# An antibody Fv modelled against a bacterial molybdopterin synthase sulfur carrier subunit

The starting design was an antibody Fv that lay across the strands, a short helix and the adjoining loops of a bacterial molybdopterin synthase sulfur carrier subunit. All structures were computed, so every effect on binding is a prediction rather than a measurement.

Target: MTRVAFLIPAALRPLAEGRSRLHVDVPRGSPSLGEALDALWALYPGIRDRVLTEQGEVRPHVNVFVGTESSRWSGGLATPVPEGAEISILPAVSGG

Starting design: VH: QVQLQESGPGLVKPSETLSLTCTVSGFSISGYEWHWVRQAPGKGLEWLGVIDPSGAATYNTPFTSRLTISVDTSKNQFSLKLSSVTAADTAVYYCARDDLRGNYHWGQGTLVTVSS VL: EIVLTQSPDFQSVTPKEKVTITCRASQSIDDDLHWYQQKPDQSPKLLIKHASELQSGIPSRFSGSGSGTDFTLTINSLEAEDAATYYCQQDGKLPFTFGQGTKLEIK

A model of the two together, with the target as the first chain:
């Protein structure tokens, strides 16, 4: 089990019972970001389509951070997620 | 260093619209959420609402009909408009940066007085 | 909405004494509780985040504890500069809410 915290942006909180921070136990010893997110969807399935495309890729207008670093620069869904990691989901800046 | 500066008129007449801008310098608004909080003189702190980098806003329930929070990414600014103000809206207004990790960074605050 | 109730509302305290301020949440907020110090004409200053995490630059005489619904801010050996109003704030659930404040004065 790897315990992580998901940091939920205001726009997605209605899909997470209004919670801004969700402590989740991932049933893996060394999970990838994809595996950690699967644990999140198991609890709050409505969030998945806001974050992933139908092809299972992170949407272009969504940033998923492990700690302070965007997963786009660290291997996407393959990014390793350490014990106690904080995973935030934020939209990209609107083009206008 | 992140710098947050609230600006706008210090005096607003009743029934008019209170309009404030929070200017962010030194960094992009990307990666954070941005809050407005107010404090009436001698009173406690009241959360007004939050906006994300995409421009999606969430408001505290009493303000949903009167409050608009918006972002201008080209100017690295976000703003507050509160319509139909009364004397009860007199307060110091703060903007704050939220990294979603409990590390709030507050502006200096600006007093807005609602009076004839 | 989660109501945060602080106790006491006001306390007049002799320097060097220990001060305890409590914050009770109307429903569980895990450790999503933060403590602020506010002096007159200043913005709130974050002291402690997530119930117990002391912020950089804050004196070690400040500490926080609790989880769920019952939280405590402790000032061990009060200093004159600690005269201020103290607020708890929760960000576990929208809308974010603050306690009503605890004003500390120095005798």
């Amino acid at each position: 089990m790897t315990r992580v915290a998901f940091l939920i942006p205001a726009a997605l909180r209605p899909l997470a019972e209004g919670r801004s921070r969700l402590h989740v136990d991932v049933p893996r010893g060394s999970p990838s970001l994809g595996e950690a997110l699967d644990a999140l969807w198991a609890l709050y399935p409505g969030i998945r389509d806001r974050v992933l495309t139908e092809q299972g890729e992170v949407r272009p207008h969504v940033n998923v951070f492990v700690g302070t670093e965007s997963s786009r620069w660290s291997g996407g869904l393959a990014t390793p997620v350490p014990e106690g990691a904080e995973i935030s989901i934020l939209p990209a800046v609107s083009g206008g | 260093q992140v710098q947050l500066q609230e600006s706008g008129p210090g005096l607003v007449k009743p029934s008019e619209t209170l309009s404030l801008t929070c200017t962010v310098s030194g960094f992009s608004i990307s990666g954070y959420e941005w809050h407005w909080v107010r404090q009436a003189p001698g009173k406690g702190l009241e959360w007004l609402g939050v906006i994300d980098p995409s421009g999606a806003a969430t408001y505290n329930t009493p303000f949903t009909s009167r409050l608009t929070i918006s972002v201008d990414t080209s100017k690295n600014q976000f703003s507050l408009k509160l319509s139909s103000v009364t004397a009860a809206d007199t307060a110091v207004y703060y903007c704050a940066r939220d990294d979603l990790r409990g590390n709030y960074h507050w502006g200096q605050g600006t007093l807005v007085t609602v009076s004839s | 909405e989660i109501v945060l109730t602080q106790s006491p509302d006001f306390q007049s305290v002799t320097p060097k004494e220990k001060v305890t301020i409590t914050c009770r949440a109307s429903q569980s907020i895990d450790d999503d509780l933060h403590w602020y110090q506010q002096k007159p004409d200043q913005s709130p200053k974050l002291l402690i985040k997530h119930a117990s995490e002391l912020q950089s630059g804050i004196p070690s005489r400040f500490s926080g504890s609790g989880s769920g619904t019952d939280f405590t801010l402790t000032i061990n050996s009060l200093e004159a500069e600690d005269a201020a109003t103290y607020y708890c704030q929760q960000d576990g659930k929208l809308p974010f809410t603050f306690g009503q404040g605890t004003k500390l004065e120095i005798k």

Heavy- and light-chain residues carry the prefixes H: and L:, and target residues carry none. Numbering is sequential along each chain.

The heavy chain covered the nonpolar L7, P9, L90, P91 and V93 and formed salt bridges with R13 and E86. The light chain ran along G18 to R21, meeting the arginines there with aspartates. Each mutant was made from, and compared with, the best design so far, called the incumbent.

## The heavy-chain loops around L7 and L90

Mutant 1 combined H:D52→M and H:L100→Y. The aspartate had rested against P91, and the leucine against L7 and L90. Predicted affinity was far lower, and no reliable pose emerged. The larger side chains may have crowded this surface.

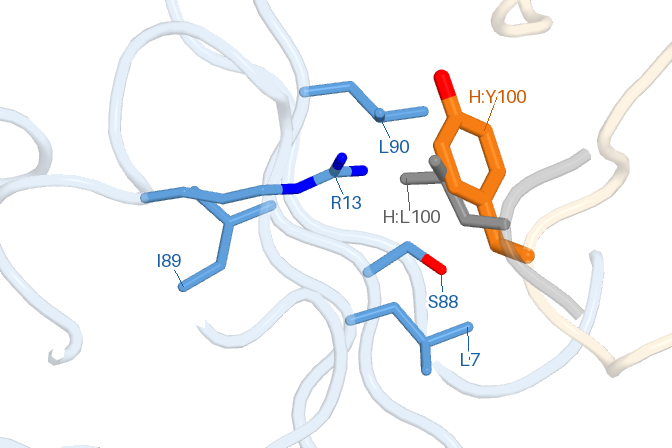
H:L100→Y near L7, R13 and L90, with the old side chain gray, the new one orange and target residues blue. The close-ups each come from a single predicted structure, whose polar contacts are dashed; the text counts only contacts that most of the models share.

Mutant 2 carried H:E33→D and H:R101→D. H:E33 had touched P9 and L90, hydrogen-bonded to the A10 backbone and paired with R13. H:R101 had touched L7, hydrogen-bonded to the G67 backbone and paired with E86. The edits were predicted to weaken binding greatly, leaving the pose uncertain. Aspartate probably lacked reach at H:33 and repelled E86 at H:101.

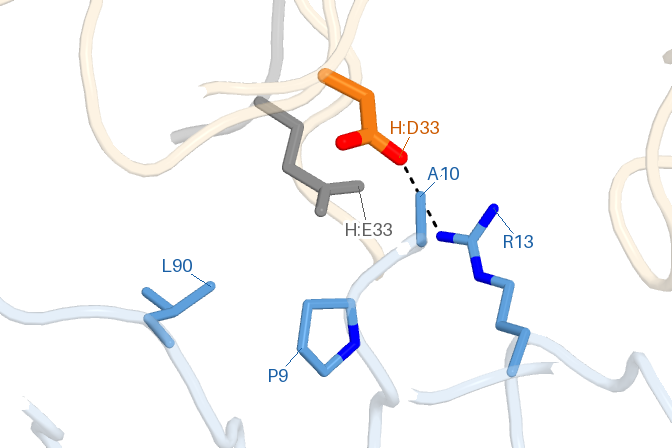
H:E33→D beside P9, A10, R13 and L90.

Mutant 3 joined H:E33→D, at the partner of R13, with L:D91→G, where the backbone had bonded to S20. It was far inferior by the score and could not be placed reliably. Glycine keeps its backbone bonding groups, so a looser loop or the shortened acid was a plausible cause.

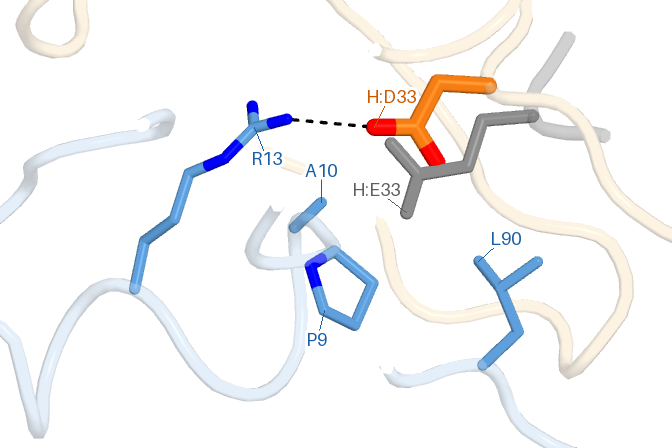
H:E33→D with target residues P9, A10, R13 and L90.

Mutant 4 introduced H:D52→F at the P91 contact and H:R101→K at the contact with L7, G67 and E86. The modelled interface deteriorated sharply, with no dependable pose. Lysine keeps the charge but lacks arginine's flat, hydrogen-bonding head, although the bulky phenylalanine could equally have been responsible.

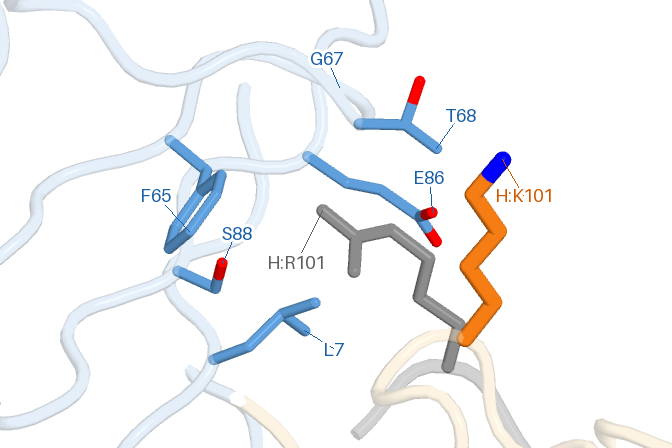
H:R101→K, overlaid on the earlier design's pose, near L7, G67 and E86.

In mutant 5, H:L100→E replaced the leucine on L7 and L90, and L:H50→D replaced a histidine lying against R21. Predicted affinity was much lower, and the binding mode was unresolved. Burying a carboxylate against leucines was probably costly.

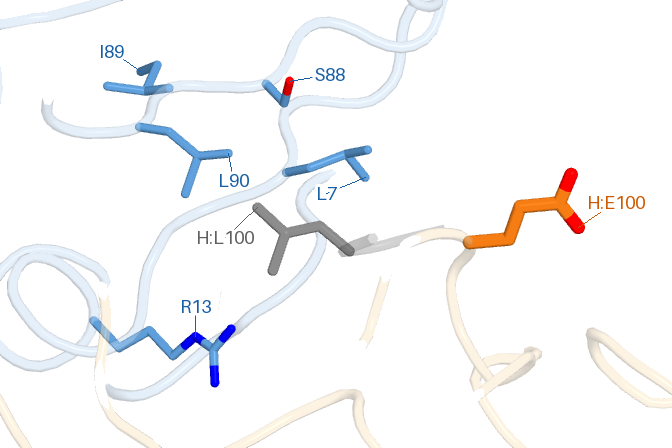
H:L100→E, overlaid on the earlier design's pose, near L7, R13 and L90.

## Loop contacts from R19 to V93

Mutant 6 paired H:T58→F, where threonine had grazed A10, with L:G92→D, where the backbone had bonded to S20. It was inferior by the score. L:D92 formed a salt bridge with R19 but retained only part of the S20 bonding, while H:F58 found no lasting partner. Elsewhere, packing on A11 and R19 appeared, and L:L94 left A10. These mixed changes did not clearly explain the result.

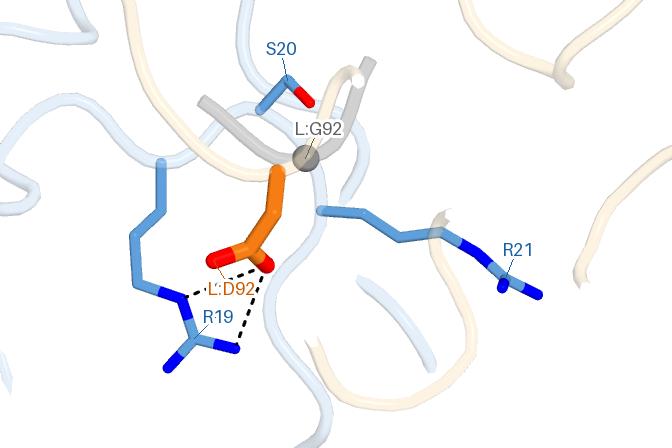
L:G92→D beside R19, S20 and R21.

Mutant 7 carried H:G31→E, at a marginal contact with L90, and H:R101→E, at the partner of E86. The pair was predicted to weaken binding severely. No pose was trustworthy, but reversing the charge likely turned attraction to E86 into repulsion.

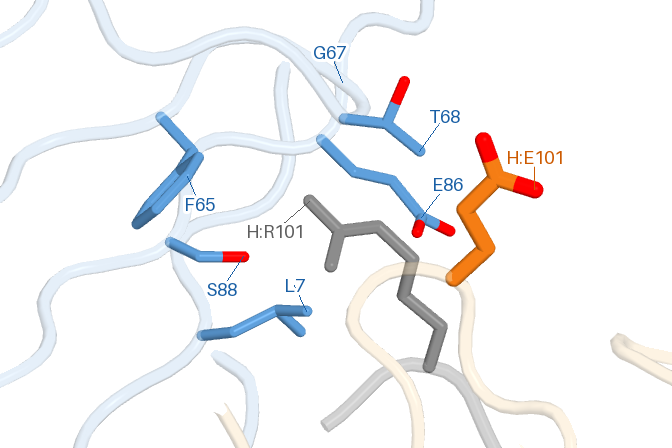
H:R101→E near L7, G67 and E86.

Mutant 8 combined H:P53→A and H:L100→I. The proline had lain against V93 and bonded through its backbone to S94, and the leucine had covered L7 and L90. Predicted affinity was lower. Isoleucine kept that coverage, but heavy-chain contacts with P91, V93 and S94 disappeared as others formed with S88, H23 and S20. Proline's rigidity may have held CDR-H2 in position.

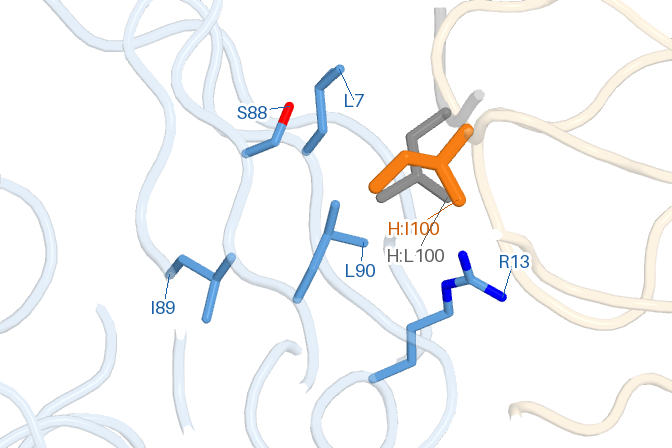
H:L100→I near L7, R13 and L90.

Mutant 9 made the edits H:D52→K, at the P91 contact, and L:L94→W, where leucine had touched A10 and R13. The modelled interface deteriorated greatly, and the orientation was uncertain. Tryptophan may have been too large beside the helix, or lysine ill-suited to its nonpolar neighbor.

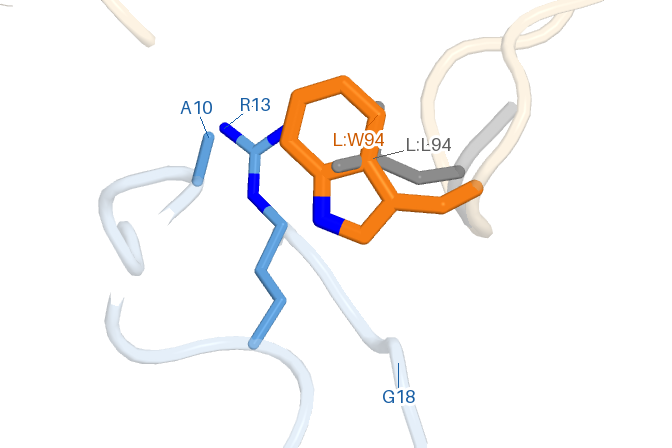
L:L94→W, overlaid on the earlier design's pose, near A10, R13 and G18.

Mutant 10 shortened the acid paired with R13 through H:E33→D and lengthened the one paired with R19 through L:D30→E. It was far inferior by the score and lacked a settled pose. Every mutant containing H:E33→D had fared similarly, suggesting that glutamate's reach mattered, although the edit was never tested alone.

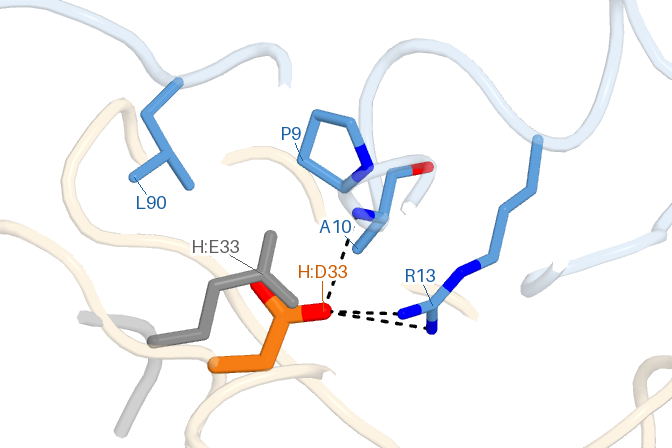
H:E33→D shown with P9, A10, R13 and L90.

Mutant 11 carried H:G31→W, at the edge of L90, and L:H50→Y, at the histidine against R21. Predicted affinity was far lower. Without a reliable pose, crowding by the larger rings remained a conjecture.

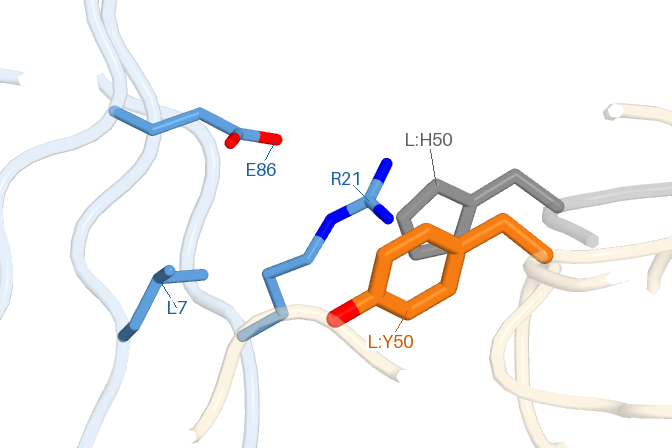
L:H50→Y near L7, R21 and E86.

Mutant 12 combined H:P53→Y, at the contact with V93 and S94, and H:L100→I, over L7 and L90. The modelled interface deteriorated. Isoleucine again kept its packing, and tyrosine bonded to the P91 backbone. New contacts reached A11, R19 and H23, but packing on P91 and V93 was lost. Removing the proline was again a likely cause, though the shared isoleucine could not be excluded.

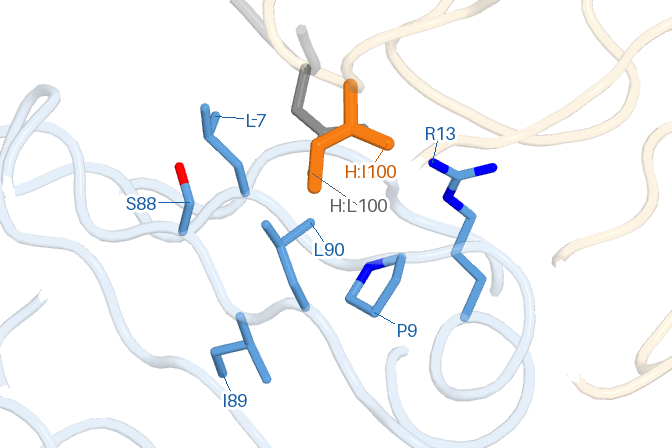
H:L100→I beside L7, P9, R13 and L90.

## The target's helix and neighboring strands

Mutant 13 introduced H:S30→T, where serine had brushed V93, and L:L94→D, where leucine had met A10 and R13. The edits were predicted to strengthen binding, and this mutant replaced the starting design as the incumbent. H:T30 packed against V93 as H:T73 withdrew, while L:D94 gained a salt bridge to R13 and a backbone hydrogen bond to G18. Both the added methyl group and the complementary charge may have helped.

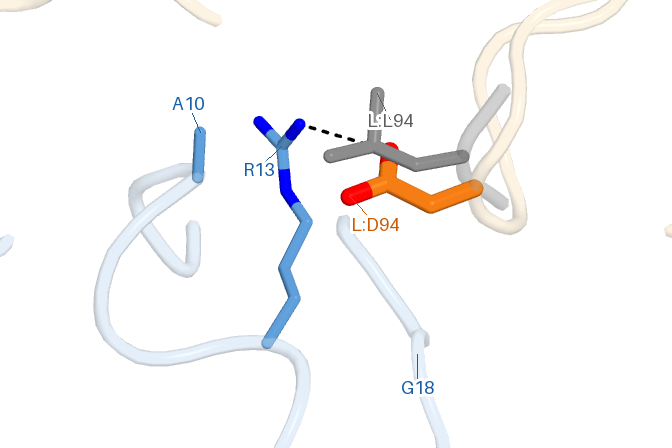
L:L94→D beside A10, R13 and G18.

Mutant 14 carried H:S54→I, at a contact with P91, and H:R101→I, at the arginine engaging L7, G67 and E86. Predicted affinity was much lower, with no credible placement. Isoleucine can supply neither arginine's salt bridge nor its side-chain hydrogen bonds, which probably contributed.

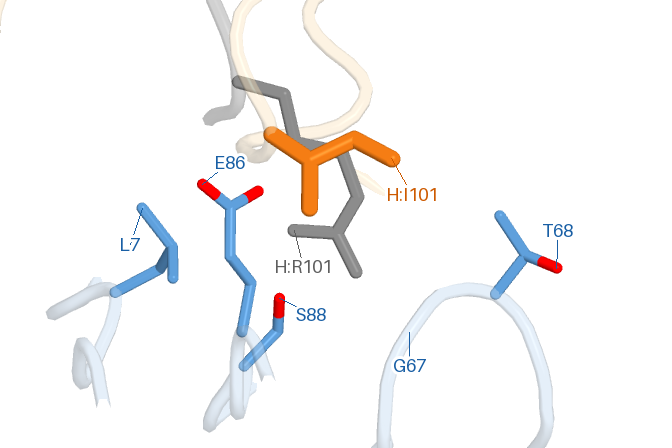
H:R101→I near L7, G67 and E86.

Mutant 15 combined L:D30→Y, at a salt bridge with R19, and L:G92→N, at the backbone contact with S20. It was superior by the score and became the incumbent. L:Y30 lay against H23, and L:N92 hydrogen-bonded to R19 while pairing with the backbone of S20 and R21. H:D52 moved from P91 to A10 and A11, H:A56 reached A11, and L:D31 lost its bridge to R21. The new hydrogen bonds and packing apparently outweighed the lost salt bridges.

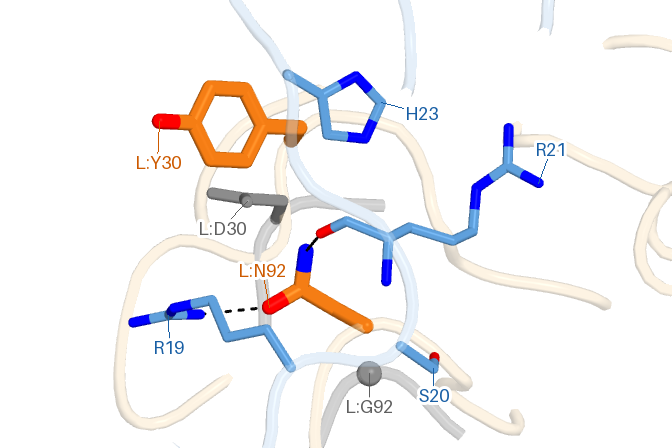
L:G92→N and L:D30→Y beside R19, S20, R21 and H23.

Mutant 16 paired H:T58→N, at a faint contact with A10, and H:D98→G, which had no consistent target partner. Predicted affinity was higher, and both edits were carried forward. H:N58 settled against A10 and hydrogen-bonded to its backbone, which the earlier phenylalanine side chain could not do. That bond was a plausible source of the gain, but H:G98 might also have altered CDR-H3 indirectly.

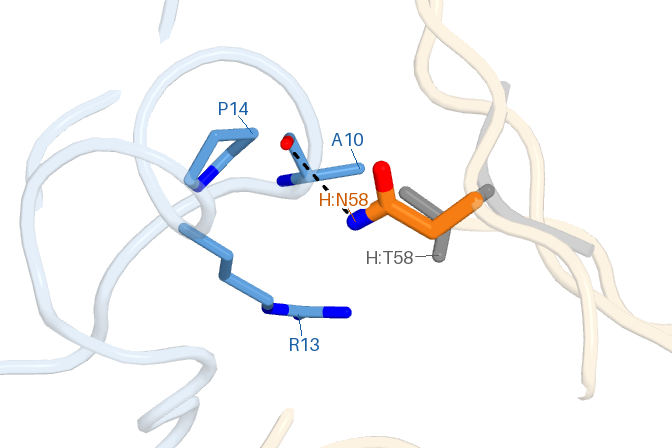
H:T58→N near A10, R13 and P14.

Mutant 17 introduced H:E33→W, where glutamate had engaged R13 and the A10 backbone, and H:A56→F, where alanine had touched A11. The pair was predicted to weaken binding. Tryptophan covered L7, P9 and L90, and phenylalanine covered A10 and A11, but H:L100 and H:R101 both left L7. The added nonpolar contact probably failed to compensate for this displacement and for glutamate's polar bonds.

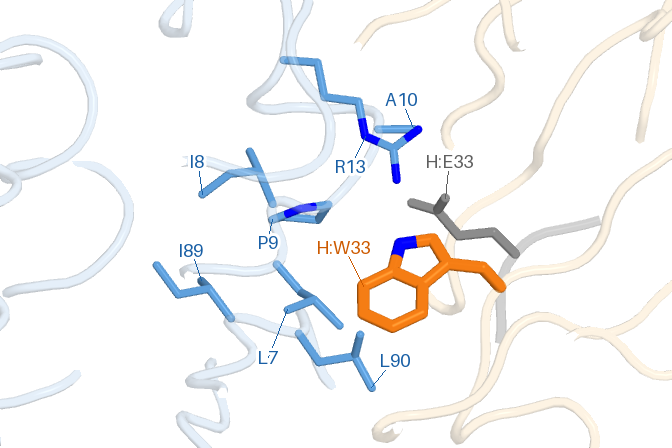
H:E33→W among L7, P9, A10, R13 and L90.

Mutant 18 made the reversions L:Y30→D and L:N92→G. Tyrosine had touched H23, and asparagine had bonded to R19, S20 and R21. The mutant was inferior by the score. L:D30 still touched H23, L:G92 kept the backbone bonds, and L:K93 no longer sat close to the like-charged R19. The missing hydrogen bond to R19 was a likely cost, as was the smaller surface offered to H23.

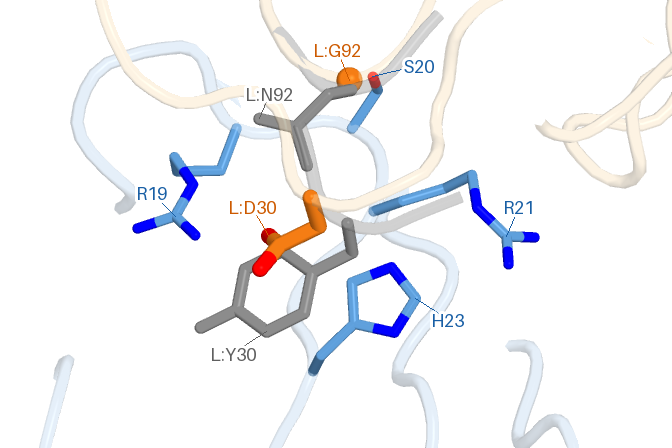
L:N92→G and L:Y30→D beside R19, S20, R21 and H23.

## The whole interface

Mutant 16 was the best design overall, with a confidently modelled interface and far higher predicted affinity than the start. It carried H:S30→T, H:T58→N, H:D98→G, L:D30→Y, L:G92→N and L:L94→D.

Final design: VH: QVQLQESGPGLVKPSETLSLTCTVSGFSITGYEWHWVRQAPGKGLEWLGVIDPSGAANYNTPFTSRLTISVDTSKNQFSLKLSSVTAADTAVYYCARGDLRGNYHWGQGTLVTVSS VL: EIVLTQSPDFQSVTPKEKVTITCRASQSIYDDLHWYQQKPDQSPKLLIKHASELQSGIPSRFSGSGSGTDFTLTINSLEAEDAATYYCQQDNKDPFTFGQGTKLEIK

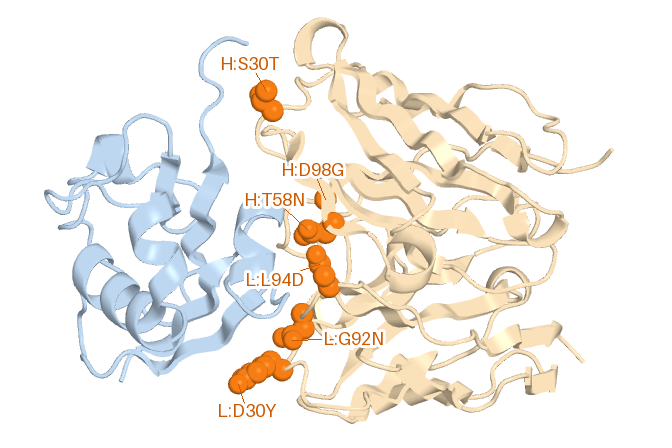
The final complex, with the target pale blue, the binder pale orange and side chains that differ from the start as orange spheres.

Because edits came in pairs, preferences at single positions remained inferences. The predictions favored a core of glutamate at H:33 reaching R13 and the A10 backbone, leucine at H:100 against L7, and arginine at H:101 engaging E86 and G67. Around it, they favored aspartate at L:94 facing R13, asparagines at H:58 and L:92 bonding to A10 and R19, threonine at H:30 against V93, and tyrosine at L:30 against H23. The best design also retained the L:D32 salt bridge to R21 and the CDR-L3 backbone bonds to S20.

The predictions disfavored mutants that shortened or removed the H:33 acid, replaced the H:101 arginine or H:53 proline, charged or enlarged H:100, or placed bulky side chains at H:31, H:52 or L:94.